An arginine projects from a strand of the small ribosomal subunit protein bS6, and the antibody Fv studied here meets it with both chains.

Target sequence: MVIYPPNLEEEELEAAKEKLKQTVTDNGGKLGEIKEMGKRRLAYEINNLREGIYQVVNFEAENPDVVNELDRVIKIDDRYVRHLIVNMTKDRKE

Starting design: VH: EVQLEQSGAELMKPGASVKISCKATGYTSPFDFIEWIKQRPGHSLEWIGEILPILNEAYYNEKVKGKVTFTADASSNTAYMQLSSLTSEDSAVYYCARNSGYIEYWGQGTTLTVSS VL: DIELTQSPATLSVTPGDSVSLSCRASQSISRNLHWYQQKSHESPRLLIKYASTLLSGIPSRFSGSGSGTDFTLSINSVETEDFGVYFCQQGYSTPFTFGGGTKLDIK

This is the structural model for those sequences.
Amino acid sequence: MVIYPPNLEEEELEAAKEKLKQTVTDNGGKLGEIKEMGKRRLAYEINNLREGIYQVVNFEAENPDVVNELDRVIKIDDRYVRHLIVNMTKDRKE
Amino acid sequence: EVQLEQSGAELMKPGASVKISCKATGYTSPFDFIEWIKQRPGHSLEWIGEILPILNEAYYNEKVKGKVTFTADASSNTAYMQLSSLTSEDSAVYYCARNSGYIEYWGQGTTLTVSS
Amino acid sequence: DIELTQSPATLSVTPGDSVSLSCRASQSISRNLHWYQQKSHESPRLLIKYASTLLSGIPSRFSGSGSGTDFTLSINSVETEDFGVYFCQQGYSTPFTFGGGTKLDIK
Repeated sequence: MVIYPPNLEEEELEAAKEKLKQTVTDNGGKLGEIKEMGKRRLAYEINNLREGIYQVVNFEAENPDVVNELDRVIKIDDRYVRHLIVNMTKDRKE
Repeated sequence: EVQLEQSGAELMKPGASVKISCKATGYTSPFDFIEWIKQRPGHSLEWIGEILPILNEAYYNEKVKGKVTFTADASSNTAYMQLSSLTSEDSAVYYCARNSGYIEYWGQGTTLTVSS
Repeated sequence: DIELTQSPATLSVTPGDSVSLSCRASQSISRNLHWYQQKSHESPRLLIKYASTLLSGIPSRFSGSGSGTDFTLSINSVETEDFGVYFCQQGYSTPFTFGGGTKLDIK
């Protein structure tokens, strides 16, 4: 799950979404379903923001490189407000 | 297939509190929101708010601020809505629904009647 | 708050007629508009997501169109099971909002 600032220009928002998808594919991941969850109020203020654009990106990865690179890329880029990565195959004993 | 089962109808007096449950069964995504929606007789649907169960974070419509509290128990896949200081304006059918980018699966509704 | 205005409020038709239901948003919501059917004493049922995508199990006589502020639900050759109330709902931003509904009645 990734949250974007609510006030990004449409072109900049799409660029941030594309960079996320490219990071997955560049590191050996396979994109799955992408869910647009809409603009929602944040549970608490982050960087003076009270709202964010929520997106859920599903992907498959055979190793931790995708997860590690996603975490790094998201943390250094102001176009990403918050993220959470969950391993669903681990919960299902793949 | 996801199914949402809500607790049964409630008959309450003004000033009381009530807690409505919503239990999910079937496969769910950890990032799905549980929406709460009110429908008074002869009125449209009104969004009360939502909870993100994985984070136990609640988001309320400003119109119901201070009236409603959402909680979730991840171990039982159950979300709860508590209504406080009940008045006749709270008499309605309350739905829970699951949002995975759109609101698809709805509970059966819980009828609340507030009467003196 | 994003206001959704549905018209007409009531539509009386004979089975076999074709109808169009309107939903107008107070601001652009892109394609984040969804259509529901609610029959008496039942929960709403999702028919169309994202303006035009028909859900699995919904008859092909239902279709949706529109983007931005103006949206239409169309029913080609209404059947007796189609009578009820139809709501539009925006998922573009919270608070999520519903239209006032259009009641589809037998003439």

Numbering is sequential along each chain. The arginine is target R40, which forms salt bridges with heavy-chain E35 and E50 and lies against heavy-chain F33 and light-chain T94 and F96. All structures and binding outcomes here are computed, reflecting a model's assessment of the interface rather than any measurement. Each mutant is made from the running best, initially the starting design, and compared with it.

## Mutant 1: light-chain F96L

Light-chain F96, in CDR-L3, rests against target R40. Should F96L go into the affinity-maturation round?

Result: Optional; predicted binding seems unaffected. Leucine makes no lasting target contact, which suggests that the phenylalanine contact contributes little. The running best keeps F96.

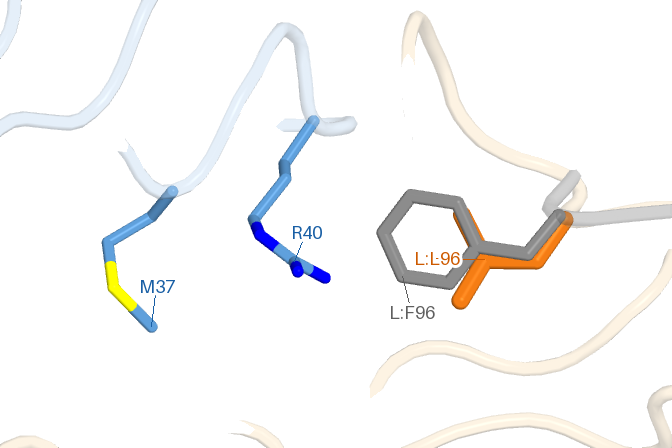
Light-chain F96L beside target M37 and R40, with the old side chain gray, the new one orange and target residues blue. Throughout, dashed lines are the polar contacts of just the one model drawn; the text goes by what most predictions agree on, which may be fewer bonds.

## Mutant 2: heavy-chain Y27F

Heavy-chain Y27, in CDR-H1, only grazes target R92. Does Y27F, which removes its hydroxyl, help or hurt?

Result: Neither, the model predicts, and Y27 stays. Phenylalanine has no stable target contact, while heavy-chain I54 now meets target L84. The hydroxyl appears dispensable.

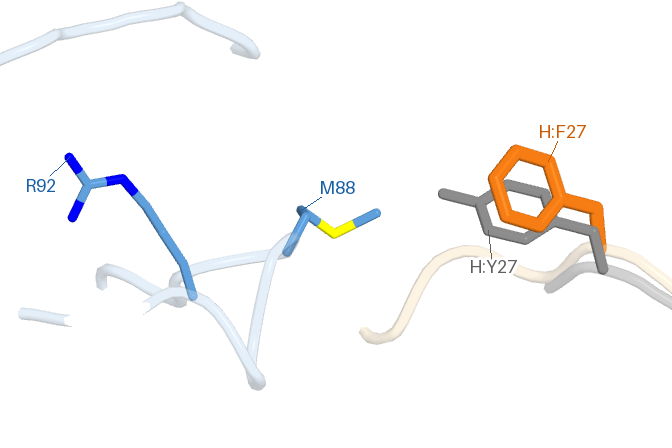
Heavy-chain Y27F with target M88 and R92.

## Mutant 3: heavy-chain S100G

Heavy-chain S100, in CDR-H3, brushes target K35 and M37. Claim: the S100G mutant and the running best bind about equally. True or false?

Result: True, as modelled, so S100 remains. Glycine keeps the same faint contacts, suggesting that the serine side chain does little here. Heavy-chain I54 again reaches target L84 without evident benefit.

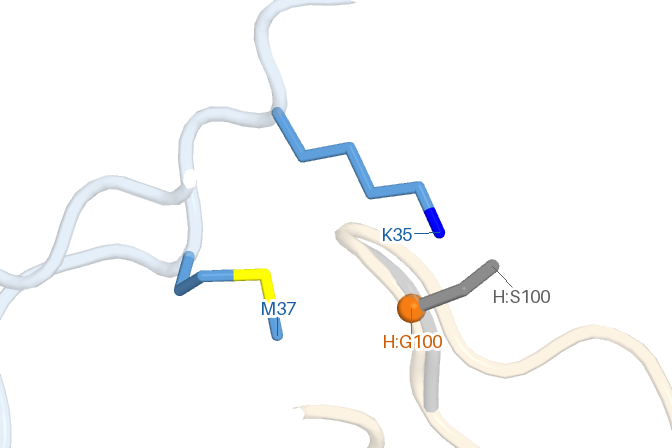
Heavy-chain S100G with target K35 and M37.

## Mutant 4: light-chain F96E

Light-chain F96E exchanges the ring lying against target R40 for an acid. What happens to binding in this mutant?

Result: Predicted binding likely stays put, and F96 is retained. Glutamate forms a salt bridge with R40, and heavy-chain I54 touches target L84. The charge pairing may only repay the cost of stripping water from the acid.

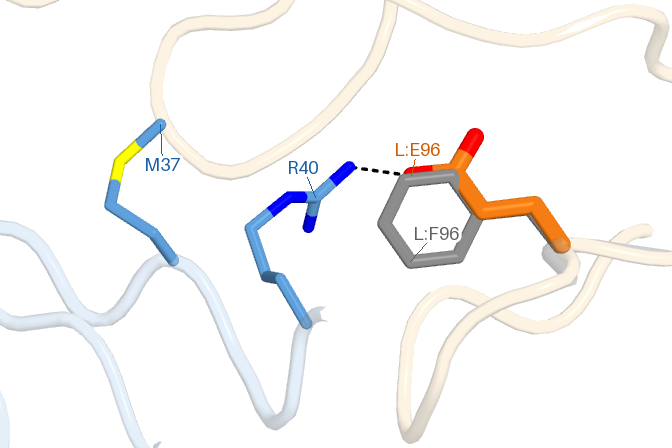
Light-chain F96E with target M37 and R40.

## Mutant 5: light-chain N32Y

Light-chain N32, in CDR-L1, has no consistent contact with the target. Should the bulkier N32Y go into the affinity-maturation round?

Result: Optional; computed binding seems unchanged, and N32 stays. Tyrosine just reaches target E36, probably too lightly to matter.

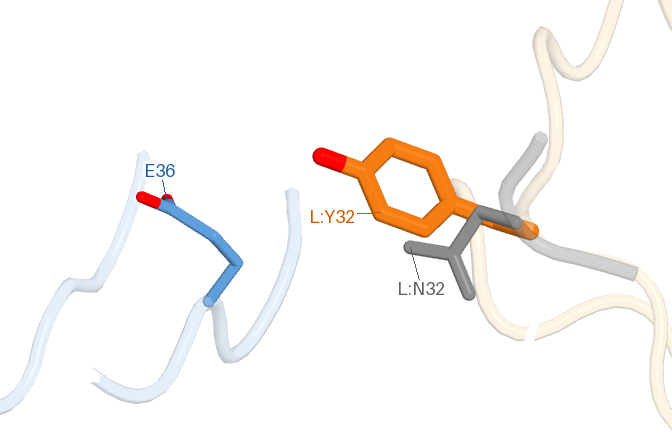
Light-chain N32Y with target E36.

## Mutant 6: light-chain F96W

Light-chain F96W enlarges the aromatic side chain that sits against target R40. Does it help or hurt?

Result: It helps predicted binding, and F96W enters the running best. Tryptophan lies against the same arginine, so contacts alone do not explain the gain. Its broad, electron-rich ring may offer a better cation–π interaction, which would fit leucine and glutamate merely matching phenylalanine.

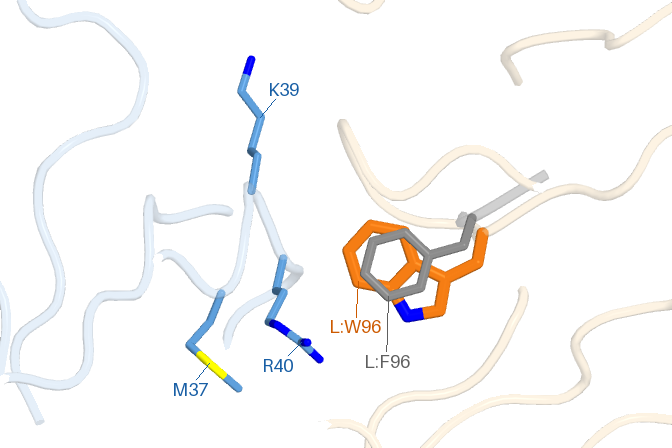
Light-chain F96W with target M37, K39 and R40.

## Mutant 7: heavy-chain F33I

Heavy-chain F33, in CDR-H1, nestles against target M37, R40 and Y54. Claim: the F33I mutant and the running best bind about equally. True or false?

Result: False; the mutant is predicted to bind worse, so F33 stays. Isoleucine keeps M37 and R40 but loses Y54. The shorter, branched side chain apparently cannot span the surface that the flat ring covers.

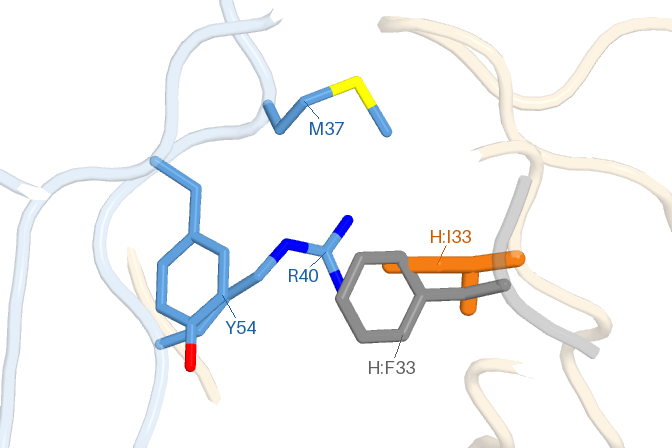
Heavy-chain F33I with target M37, R40 and Y54.

## Mutant 8: heavy-chain F31L

Heavy-chain F31, in CDR-H1, covers a hydrophobic patch formed by target M1, V56, L84 and V86. What happens to binding in the F31L mutant?

Result: It is expected to hold steady, and F31 remains. Leucine loses L84 but keeps the rest of the patch, so a smaller hydrophobic side chain seems sufficient here.

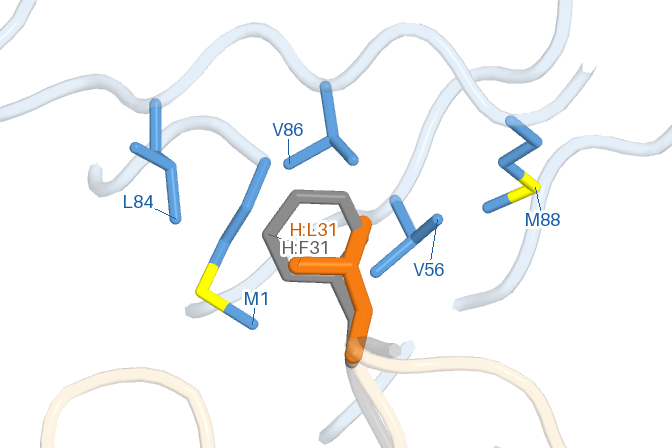
Heavy-chain F31L with target M1, V56, L84, V86 and M88.

## Mutant 9: heavy-chain E57T

Heavy-chain E57, in CDR-H2, touches target A43 and forms a salt bridge with target R82. Should E57T go into the affinity-maturation round?

Result: No; it seems to undermine predicted binding, and E57 is kept. Threonine still touches A43 but, being neutral, cannot form the salt bridge. That loss is the likely cause.

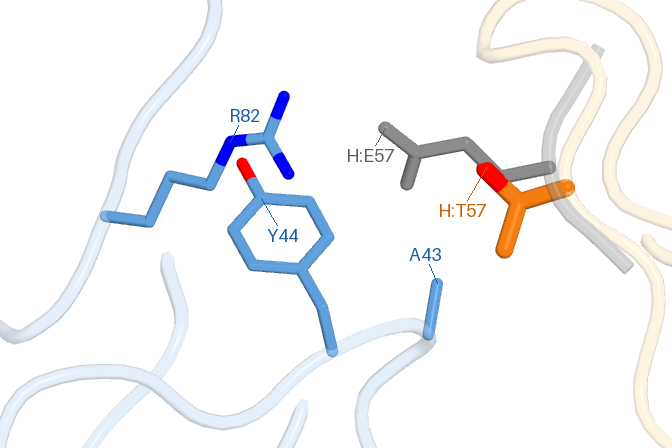
Heavy-chain E57T with target A43, Y44 and R82.

## Mutant 10: light-chain Y50I

Light-chain Y50, in CDR-L2, hydrogen-bonds to the backbone of target E36 in the starting design but only skims that residue in the running best. Does Y50I help or hurt?

Result: Neither, by prediction, so Y50 stays. Isoleucine makes no persistent target contact, and there is probably little to lose from so light a touch.

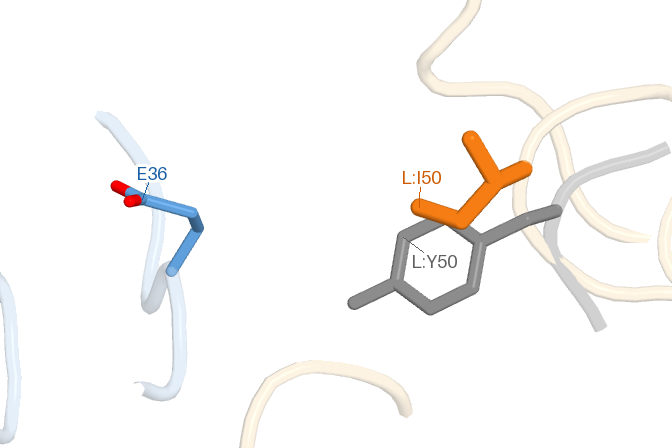
Light-chain Y50I with target E36.

## Mutant 11: heavy-chain N99D

Heavy-chain N99, in CDR-H3, lightly touches target M37 and R40. Claim: the N99D mutant and the running best bind about equally. True or false?

Result: False; the mutant is predicted to bind better and becomes the running best. Aspartate forms a salt bridge with R40. Being close to asparagine in shape, it probably adds a complementary charge without needing more room.

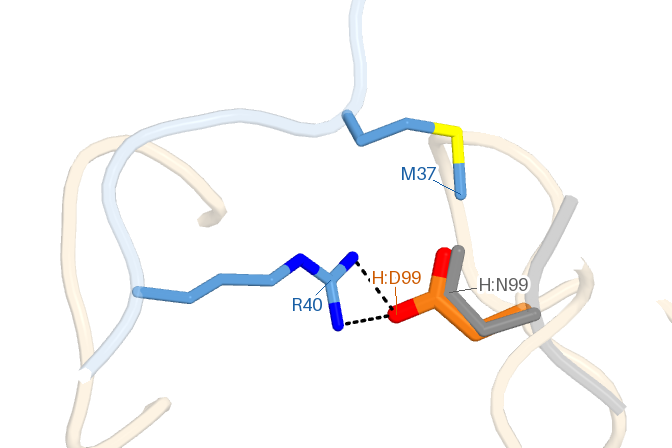
Heavy-chain N99D with target M37 and R40.

## Mutant 12: heavy-chain Y59F

In the running best, heavy-chain Y59 of CDR-H2 makes only glancing contact with target R41 and L42. What happens to binding in the Y59F mutant?

Result: Modelled binding likely goes up, and Y59F is carried forward. Phenylalanine settles against target R41, L42 and A43, perhaps because the ring fits closer without its hydroxyl. Other shifts may contribute: heavy-chain S29 gains a hydrogen bond to target K35, and light-chain Y50 regains its bond to the target E36 backbone, although light-chain T94 loses its bond to the R41 backbone.

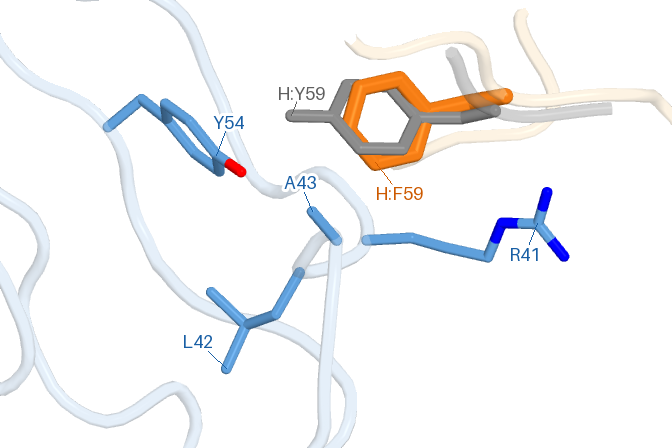
Heavy-chain Y59F with target R41, L42, A43 and Y54.

## Mutant 13: heavy-chain G101H

Heavy-chain G101, in CDR-H3, sits just within reach of target E36 and M37. Should G101H go into the affinity-maturation round?

Result: No; it seems to undermine predicted binding severely, and G101 stays. Histidine presses against target K35 and E36, but heavy-chain S29 and S100 lose their hold on K35, and light-chain Y50 loses its hydrogen bond to E36. The added bulk probably displaces its neighbours.

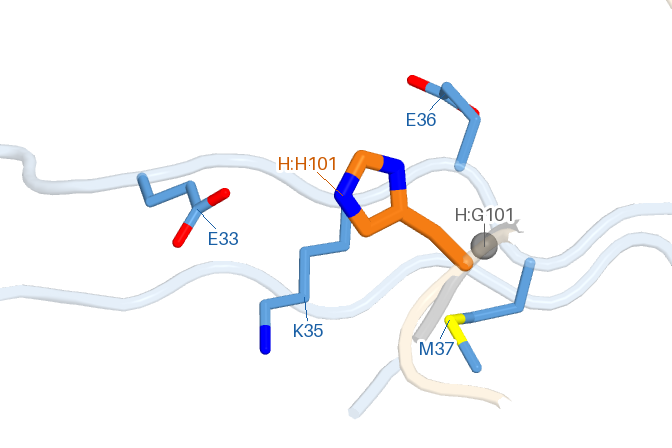
Heavy-chain G101H with target E33, K35, E36 and M37.

## Mutant 14: heavy-chain D99T

Heavy-chain D99 pairs its charge with target R40. Does the neutral replacement D99T help or hurt?

Result: It hurts predicted binding greatly, so D99 remains. Threonine only grazes target M37 and R40. Heavy-chain S100 gains contact with M37, but the hydrogen bonds from heavy-chain S29 to target K35 and from light-chain Y50 to target E36 disappear. Since asparagine also trails aspartate, the missing charge is probably a major cause.

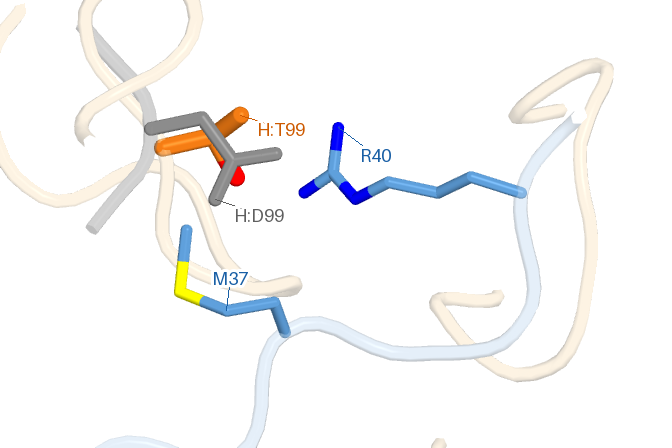
Heavy-chain D99T with target M37 and R40.

## Mutant 15: heavy-chain G101M

Heavy-chain G101M puts a flexible, hydrophobic side chain where glycine brushes target E36 and M37. Claim: this mutant and the running best bind about equally. True or false?

Result: False; the mutant is predicted to bind far worse, and glycine is retained. Methionine lies against target E36, M37 and G38, but heavy-chain D99 loses its salt bridge with target R40, and heavy-chain S29 and S100 lose their contacts with target K35. As histidine also fares badly, the loop probably needs glycine's small size or backbone freedom.

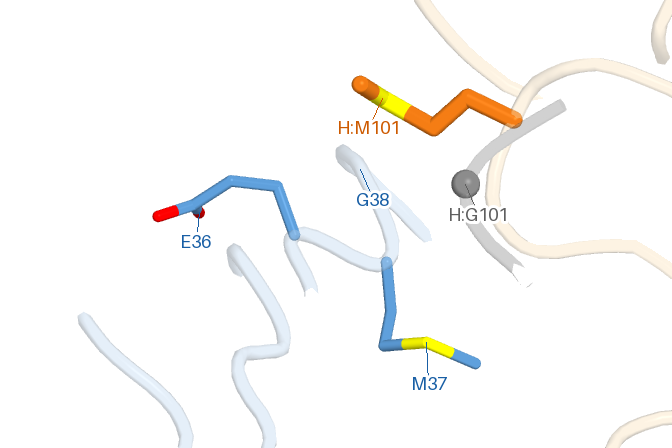
Heavy-chain G101M with target E36, M37 and G38, the old binder laid onto the new pose.

## Mutant 16: heavy-chain P30G

Heavy-chain P30, in CDR-H1, leans on target M88. What happens to binding in the more flexible P30G mutant?

Result: Computed binding likely stays put, and P30 is kept. Glycine scarcely reaches M88, suggesting that this contact matters little.

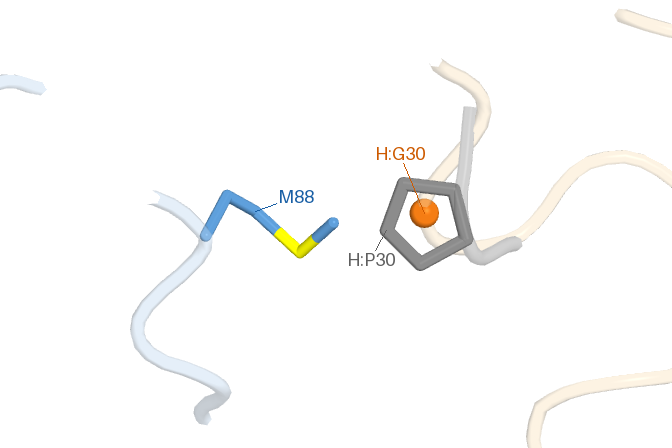
Heavy-chain P30G with target M88.

## The final design

The best design overall carries light-chain F96W with heavy-chain N99D and Y59F. It is predicted to bind far better than the starting design, and its interface is modelled with confidence.

Final sequence: VH: EVQLEQSGAELMKPGASVKISCKATGYTSPFDFIEWIKQRPGHSLEWIGEILPILNEAFYNEKVKGKVTFTADASSNTAYMQLSSLTSEDSAVYYCARDSGYIEYWGQGTTLTVSS VL: DIELTQSPATLSVTPGDSVSLSCRASQSISRNLHWYQQKSHESPRLLIKYASTLLSGIPSRFSGSGSGTDFTLSINSVETEDFGVYFCQQGYSTPWTFGGGTKLDIK

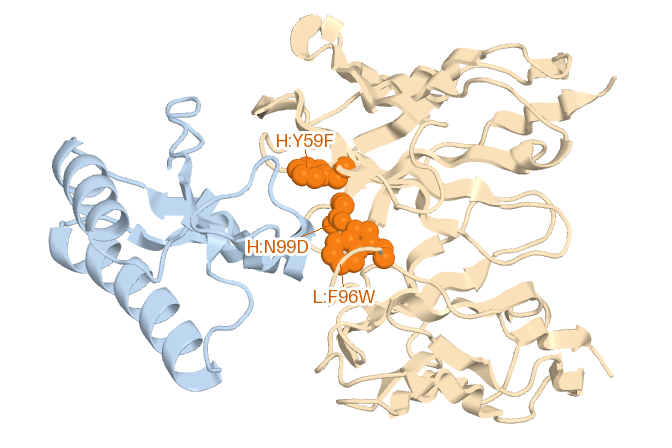
The whole final complex, with the target pale blue, the binder pale orange and the side chains that differ from the start as orange spheres.

## What this target wants

The predictions favor surrounding target R40 with acids and aromatic rings: heavy-chain E35, E50 and D99 for charge, and heavy-chain F33 and light-chain W96 for packing. Placement matters, since an acid helps at heavy-chain 99 but brings no gain at light-chain 96. They also favor an acid at heavy-chain 57, facing target R82, and phenylalanine at heavy-chain 59, against target R41 to A43.

At heavy-chain 31, either phenylalanine or leucine suits the target's hydrophobic patch. Heavy-chain L52 and L55 also cover that patch, heavy-chain D32 pairs with target K35, and light-chain Y92 and T94 make backbone hydrogen bonds with target K39, though these positions, like heavy-chain E35 and E50, go untested.

The predictions argue against neutral replacements at heavy-chain 57 or 99, against trading the ring at heavy-chain 33 for isoleucine, and strongly against bulk at heavy-chain G101, where new contacts come at the expense of existing ones.